The target was a PaaI family thioesterase from Mycobacteriales.

Target sequence: MTSNDVATIEISGGARTLHMEWDDPAIAVLGLLGLSREELLAQLRSGELAQPPLARLLNITLVDAEPGRMTLSLTPDERHVNFIGVIGGGIVATALDIAMWGAVHLSLEDKSMVSTITMNTTMVRRISPDQGPLRAIAHAVHVGRSTAAAEARLVDSADKLYATATASFARLGGDR

Starting binder sequence: SDDEQEERLQREFKEIQKKARKLQKREKKIKKLKKSKKKKKNKKYIKKQEKKLAKELYDLLTDFFDFMEEALDNNN

All structures and binding outcomes described here were computed by prediction, and none was measured experimentally.

The first trial, F64H, replaced a phenylalanine in the binder's second helix that lay against target V29, L33 and M113. With F64H in place, predicted binding was weaker than for the parent sequence. Histidine kept L33 and M113 but lost V29, and its smaller, more polar ring probably suited this hydrophobic patch less well.

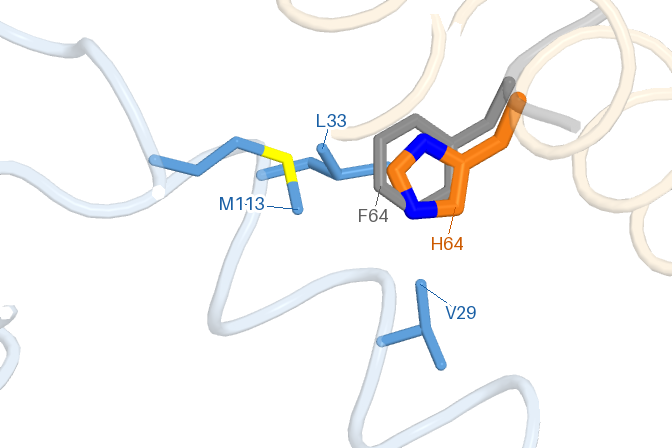
F64H beside target V29, L33 and M113, with the old side chain in gray, the new in orange and target residues in blue. In every panel, a dashed line is a polar contact in that particular model; the text goes by what most predictions agree on, which may be fewer bonds.

A20S/L60M changed a first-helix alanine resting on target L30 and L33, and a second-helix leucine that only grazed L30. The pair appeared detrimental to predicted binding. Both new residues contacted both target leucines. A serine hydroxyl may have been unwelcome on that nonpolar surface, although the two effects could not be separated.

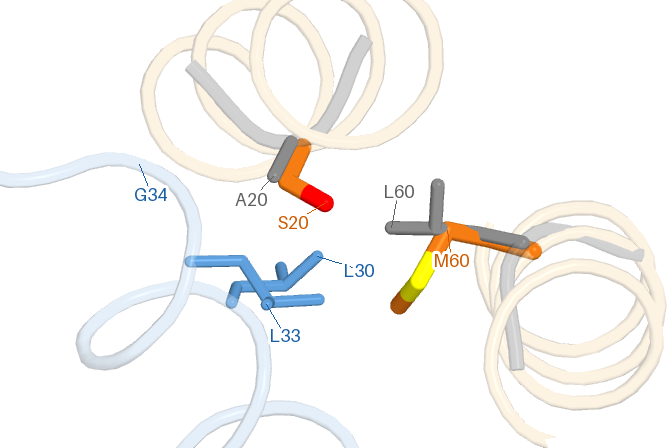
A20S/L60M near target L30, L33 and G34.

L23Y replaced a first-helix leucine that touched target L30. Engagement was predicted to be impaired. Tyrosine still met L30, but binder Q24 lost that contact, E27 left target I27, and Q17 lost its hydrogen bond to the target K111 backbone. Although binder L60 and L61 gained contact with L30, the bulkier ring seemed to unsettle its neighbors.

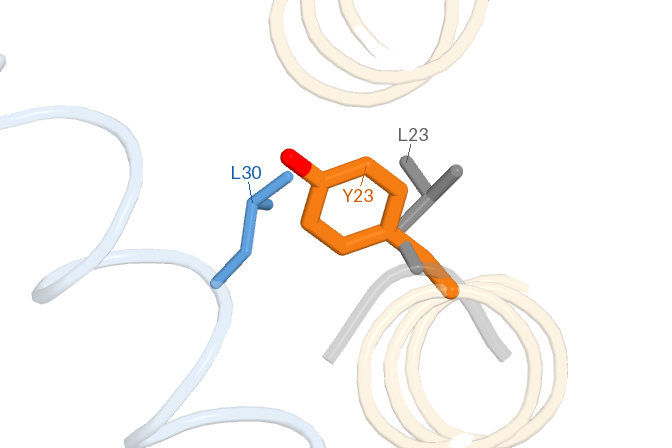
L23Y beside target L30.

F13H/L23E altered two first-helix residues, the phenylalanine covering target L33, M113 and G173, and the leucine on L30. Modelled binding was weaker than the parent's. Histidine retained G173 and hydrogen-bonded to the target G174 backbone but gave up L33 and M113, while glutamate set a charge against L30. Either loss of nonpolar character could have been responsible.

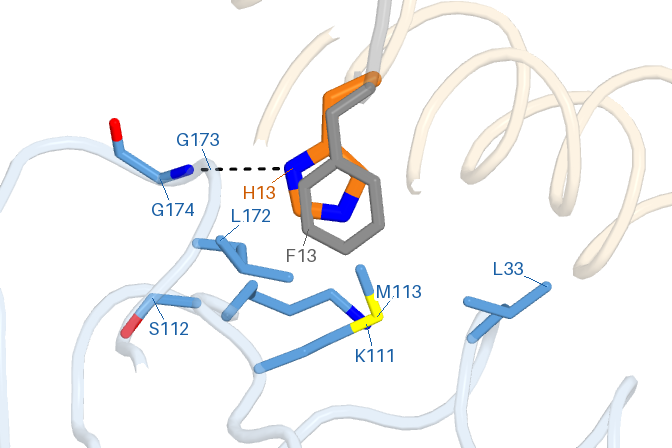
The F13H substitution among target L33, M113, G173 and G174.

F67W enlarged a second-helix ring that lay on target L172 and G173. It appeared beneficial to predicted binding and was carried forward. Tryptophan kept both contacts and extended to target M113, while binder Q17 traded its hydrogen bond to K111 for contact with target L33. The broader ring probably buried more hydrophobic surface.

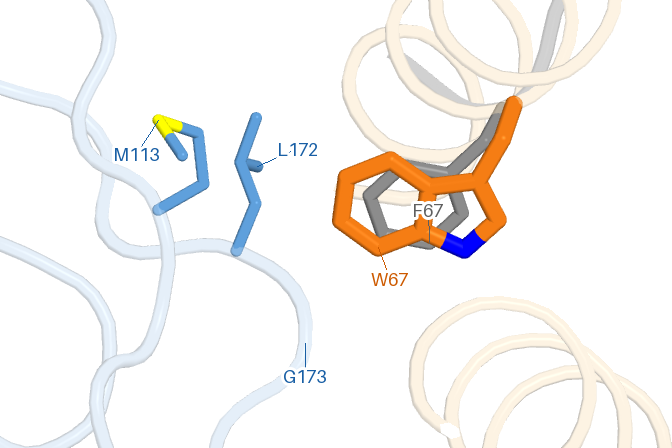
F67W with target M113, L172 and G173.

I16V/A20D changed a first-helix isoleucine at the fringe of target L33 and the alanine on L30 and L33. Engagement was predicted to be severely impaired, and the binder could no longer be placed reliably. Forcing a charged aspartate against two leucines was the likeliest cause, though I16V was never tested alone.

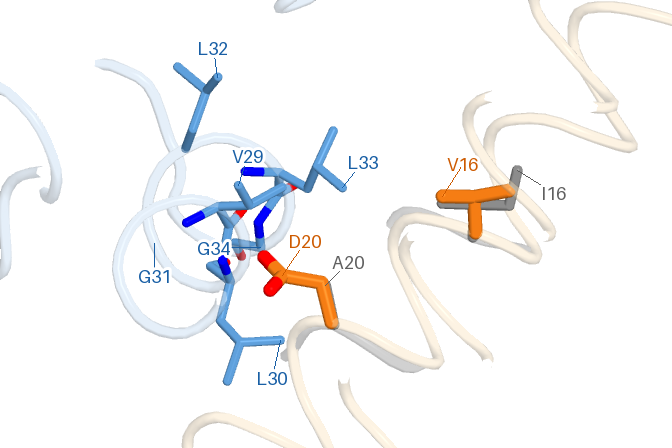
I16V/A20D overlaid on the parent's pose, near target L30 and L33.

N75A shortened an asparagine near the binder's C-terminus that brushed target S146 and A170. With N75A in place, predicted binding was about the same, and the parent was retained. Alanine only skimmed target L172, suggesting that this peripheral position contributed little.

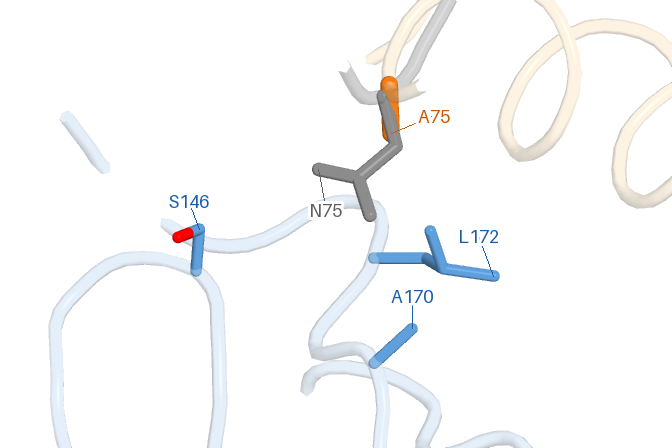
N75A near target S146, A170 and L172.

L60V shortened the binder leucine that grazed target L30. It appeared inconsequential for predicted binding and was not kept. Valine made no consistent contact with the target, so the original light touch was probably dispensable.

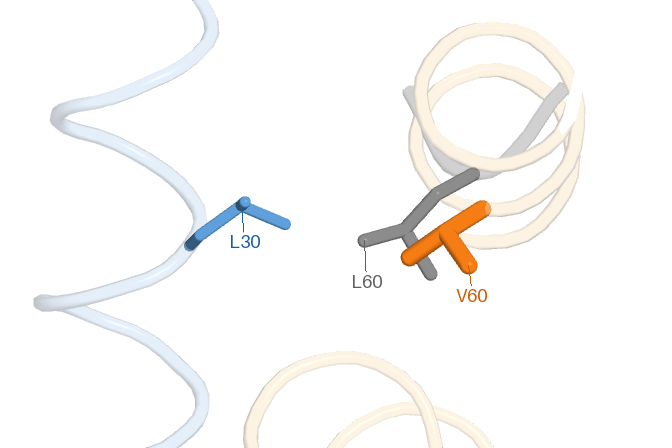
L60V near target L30.

F13M replaced the binder ring on target L33, M113 and G173 with a flexible chain. Engagement was predicted to suffer. Methionine held no lasting target contact, and binder W67 lost M113. Hydrophobicity alone therefore seemed insufficient here, and a rigid ring may have both filled the site and supported the tryptophan.

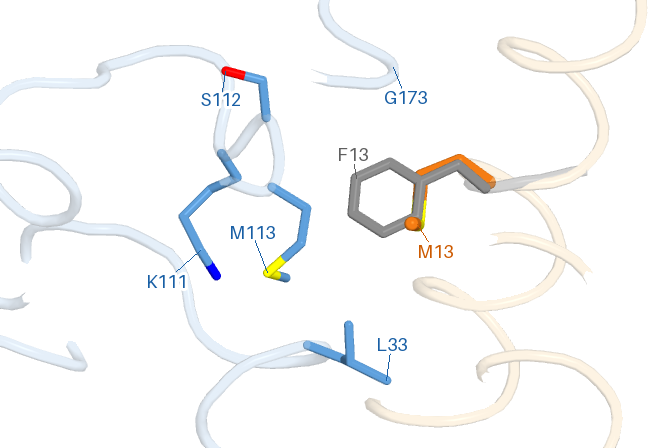
F13M with target L33, M113 and G173.

F13N/Q24R replaced the same phenylalanine and a first-helix glutamine lying on target L30 and L35. Computed binding was weaker than the parent's. Asparagine hydrogen-bonded to the backbone of target K111 and G173, while arginine kept both leucines and hydrogen-bonded to target Q43. These bonds plausibly failed to repay the lost aromatic packing, although the arginine's own effect remained unknown.

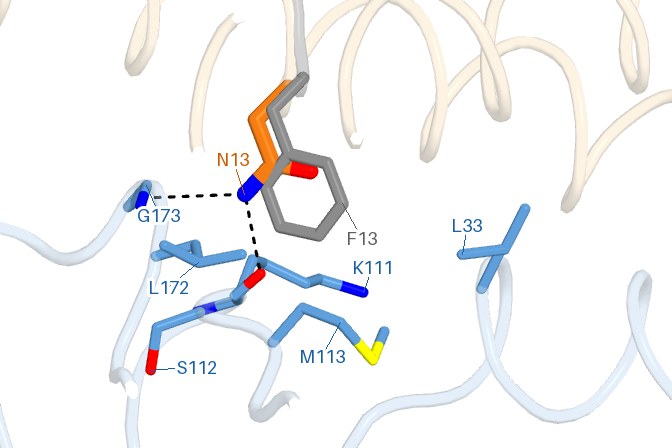
The F13N substitution among target L33, K111, M113 and G173.

F64P put proline in place of the binder ring on target V29, L33 and M113. It appeared highly detrimental to predicted binding, and no dependable bound arrangement emerged. Proline lacks the amide hydrogen needed within a helix, so it probably distorted the second helix as well as vacating the hydrophobic patch.

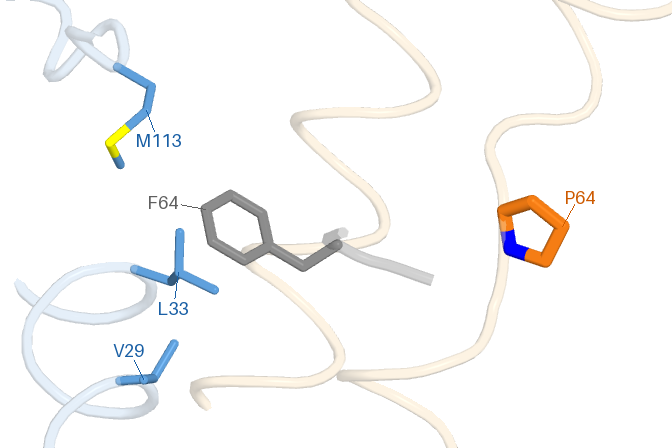
F64P overlaid on the parent's pose, with target V29, L33 and M113.

Q24Y changed only the binder glutamine on target L30 and L35. Engagement was predicted to be enhanced, and the variant became the parent sequence. Tyrosine kept both leucines, added target G31 and hydrogen-bonded to target Q43. Its ring likely lay well over the surface left open by glycine, while its hydroxyl found a polar partner.

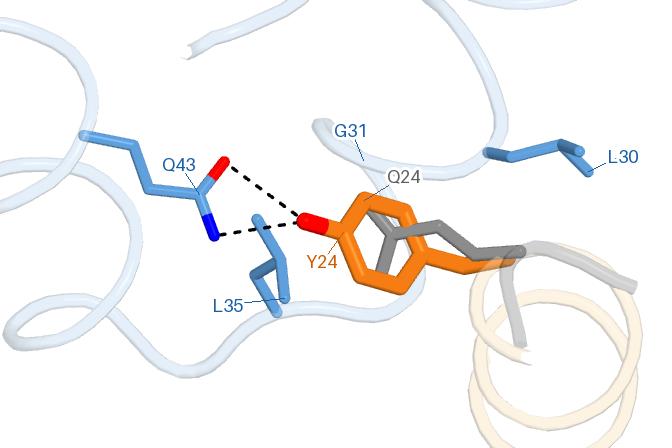
Q24Y with target L30, G31, L35 and Q43.

A71V enlarged a second-helix alanine touching target L172. With A71V in place, predicted binding was weaker. Valine kept that contact, but binder W67 lost target M113, and N75, which by now rested on L172, moved off it. The branched side chain may have held the helix away from the target.

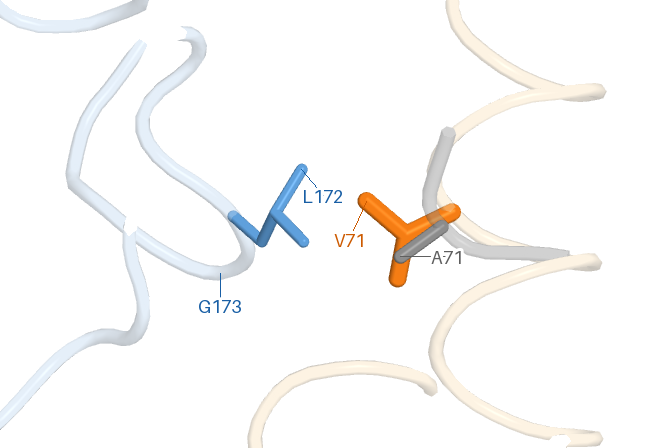
A71V beside target L172 and G173.

A71F placed a much larger residue at the same contact with target L172. It appeared detrimental to predicted binding. Phenylalanine also reached target G173, and binder Y24 gained target I27 and A50, yet W67 and N75 lost the same contacts as with valine. Extra bulk again seemed to shift the binder unfavorably.

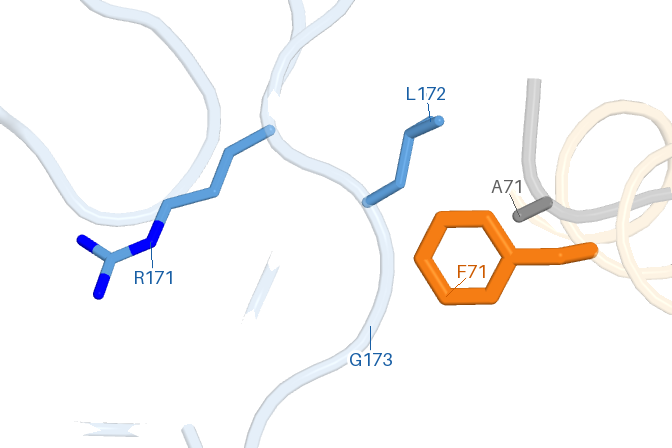
A71F beside target R171, L172 and G173.

F13Y/E27Y changed the binder ring on target L33, M113 and G173, and a first-helix glutamate touching target I27. Engagement was predicted to improve, and both substitutions were carried forward. Y13 preserved the ring's contacts, added target S112 and hydrogen-bonded to the K111 backbone. Y27 remained on I27, and binder K28 formed a salt bridge with target E48. Adding a hydrogen bond without sacrificing the ring may have helped, as may removing a charge beside isoleucine, but neither substitution was isolated.

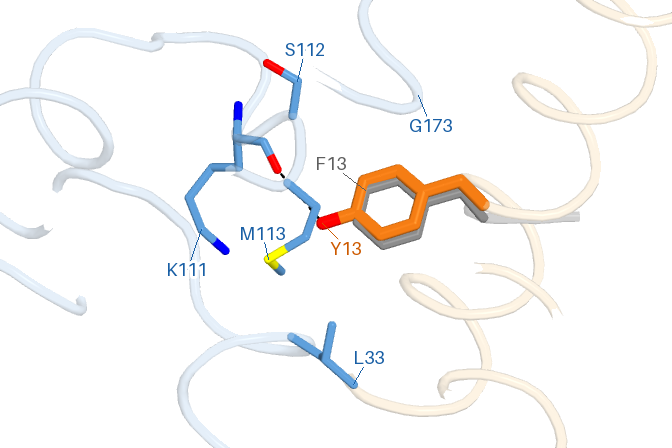
The F13Y substitution among target L33, K111, S112, M113 and G173.

D66K reversed the charge of a second-helix residue with no persistent target contact. With D66K in place, modelled binding was essentially unchanged, and the parent was retained. Lysine also stayed clear of the target, presumably leaving its charge without a partner.

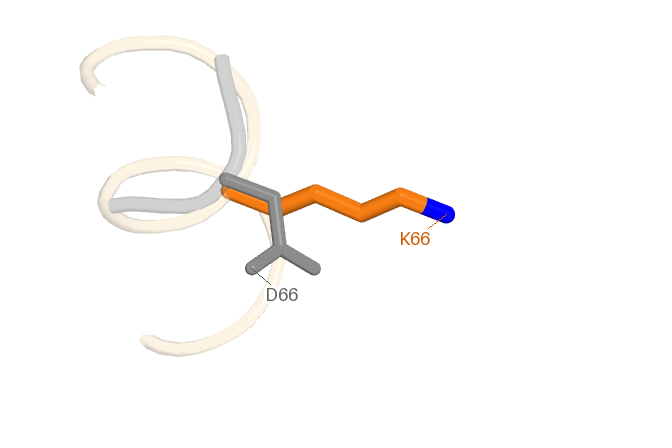
D66K, with no target residue near enough to be drawn.

E7K reversed a charge early in the first helix, also without regular target contact. It appeared inconsequential for predicted binding and was not adopted. The lysine formed no lasting interaction, which probably explained the indifference.

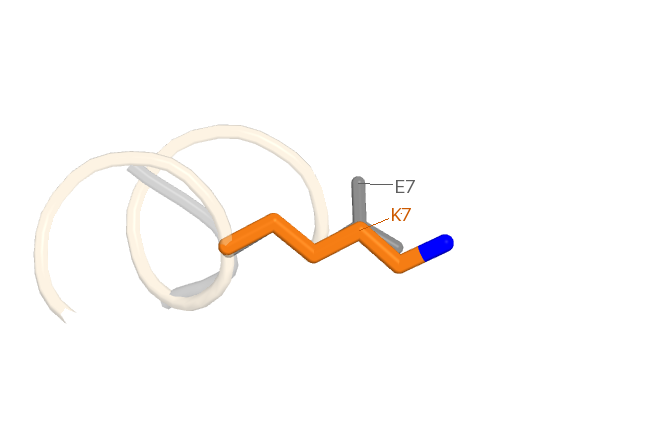
E7K, with no target residue within drawing range.

L23Y/A71G changed the binder leucine on target L30 and the alanine on target L172. Engagement was predicted to be impaired. Tyrosine stayed on L30, but glycine scarcely reached L172. Binder N75 also left L172 and K28 lost its salt bridge, although Y24 gained contacts with target I27 and A50. L23Y had already fared poorly alone, so any cost of the flexible glycine remained uncertain.

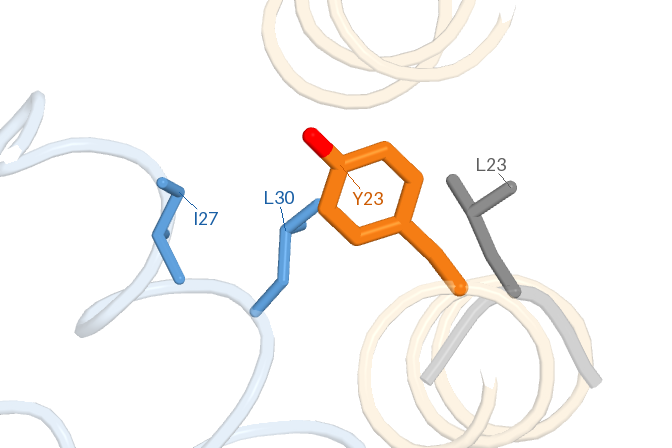
The L23Y substitution beside target I27 and L30.

The best design overall carried F13Y/Q24Y/E27Y/F67W. Its predicted binding was far stronger than that of the starting binder, and its interface was modelled with confidence.

Final binder sequence: SDDEQEERLQREYKEIQKKARKLYKRYKKIKKLKKSKKKKKNKKYIKKQEKKLAKELYDLLTDFFDWMEEALDNNN

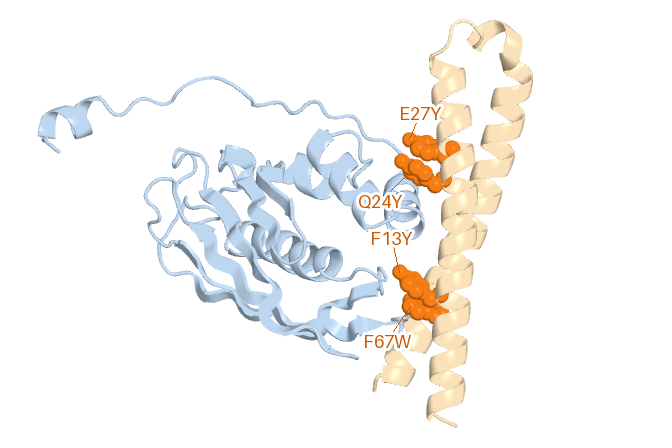
The final complex, with the target in pale blue, the binder in pale orange and side chains that differ from the start as orange spheres.

The predictions favored large aromatic residues over the hydrophobic surface formed by target V29, L30, L33, M113 and L172. Binder position 64 was best served by phenylalanine, 67 by tryptophan, and 13 by phenylalanine or tyrosine. Tyrosine at 24 combined packing with a hydrogen bond to target Q43, whereas the tyrosine at 27 was supported only jointly with Y13. Between these rings, the predictions favored keeping alanine at 20 and 71 and leucine at 23. Binder L57, L61 and L72 completed the nonpolar face, and Q10, K14, R21 and K28 made polar links to target G174, D175, E39 and E48, although none of these binder residues was varied.

The predictions disfavored proline within the second helix, extra bulk at 23 or 71, and smaller or flexible replacements for the rings at 13 and 64. Polar or charged residues at 20 also fared poorly, though only in paired substitutions. Charge reversals away from the interface offered no predicted gain, and new hydrogen bonds accompanied better predicted binding only when the nonpolar packing was preserved.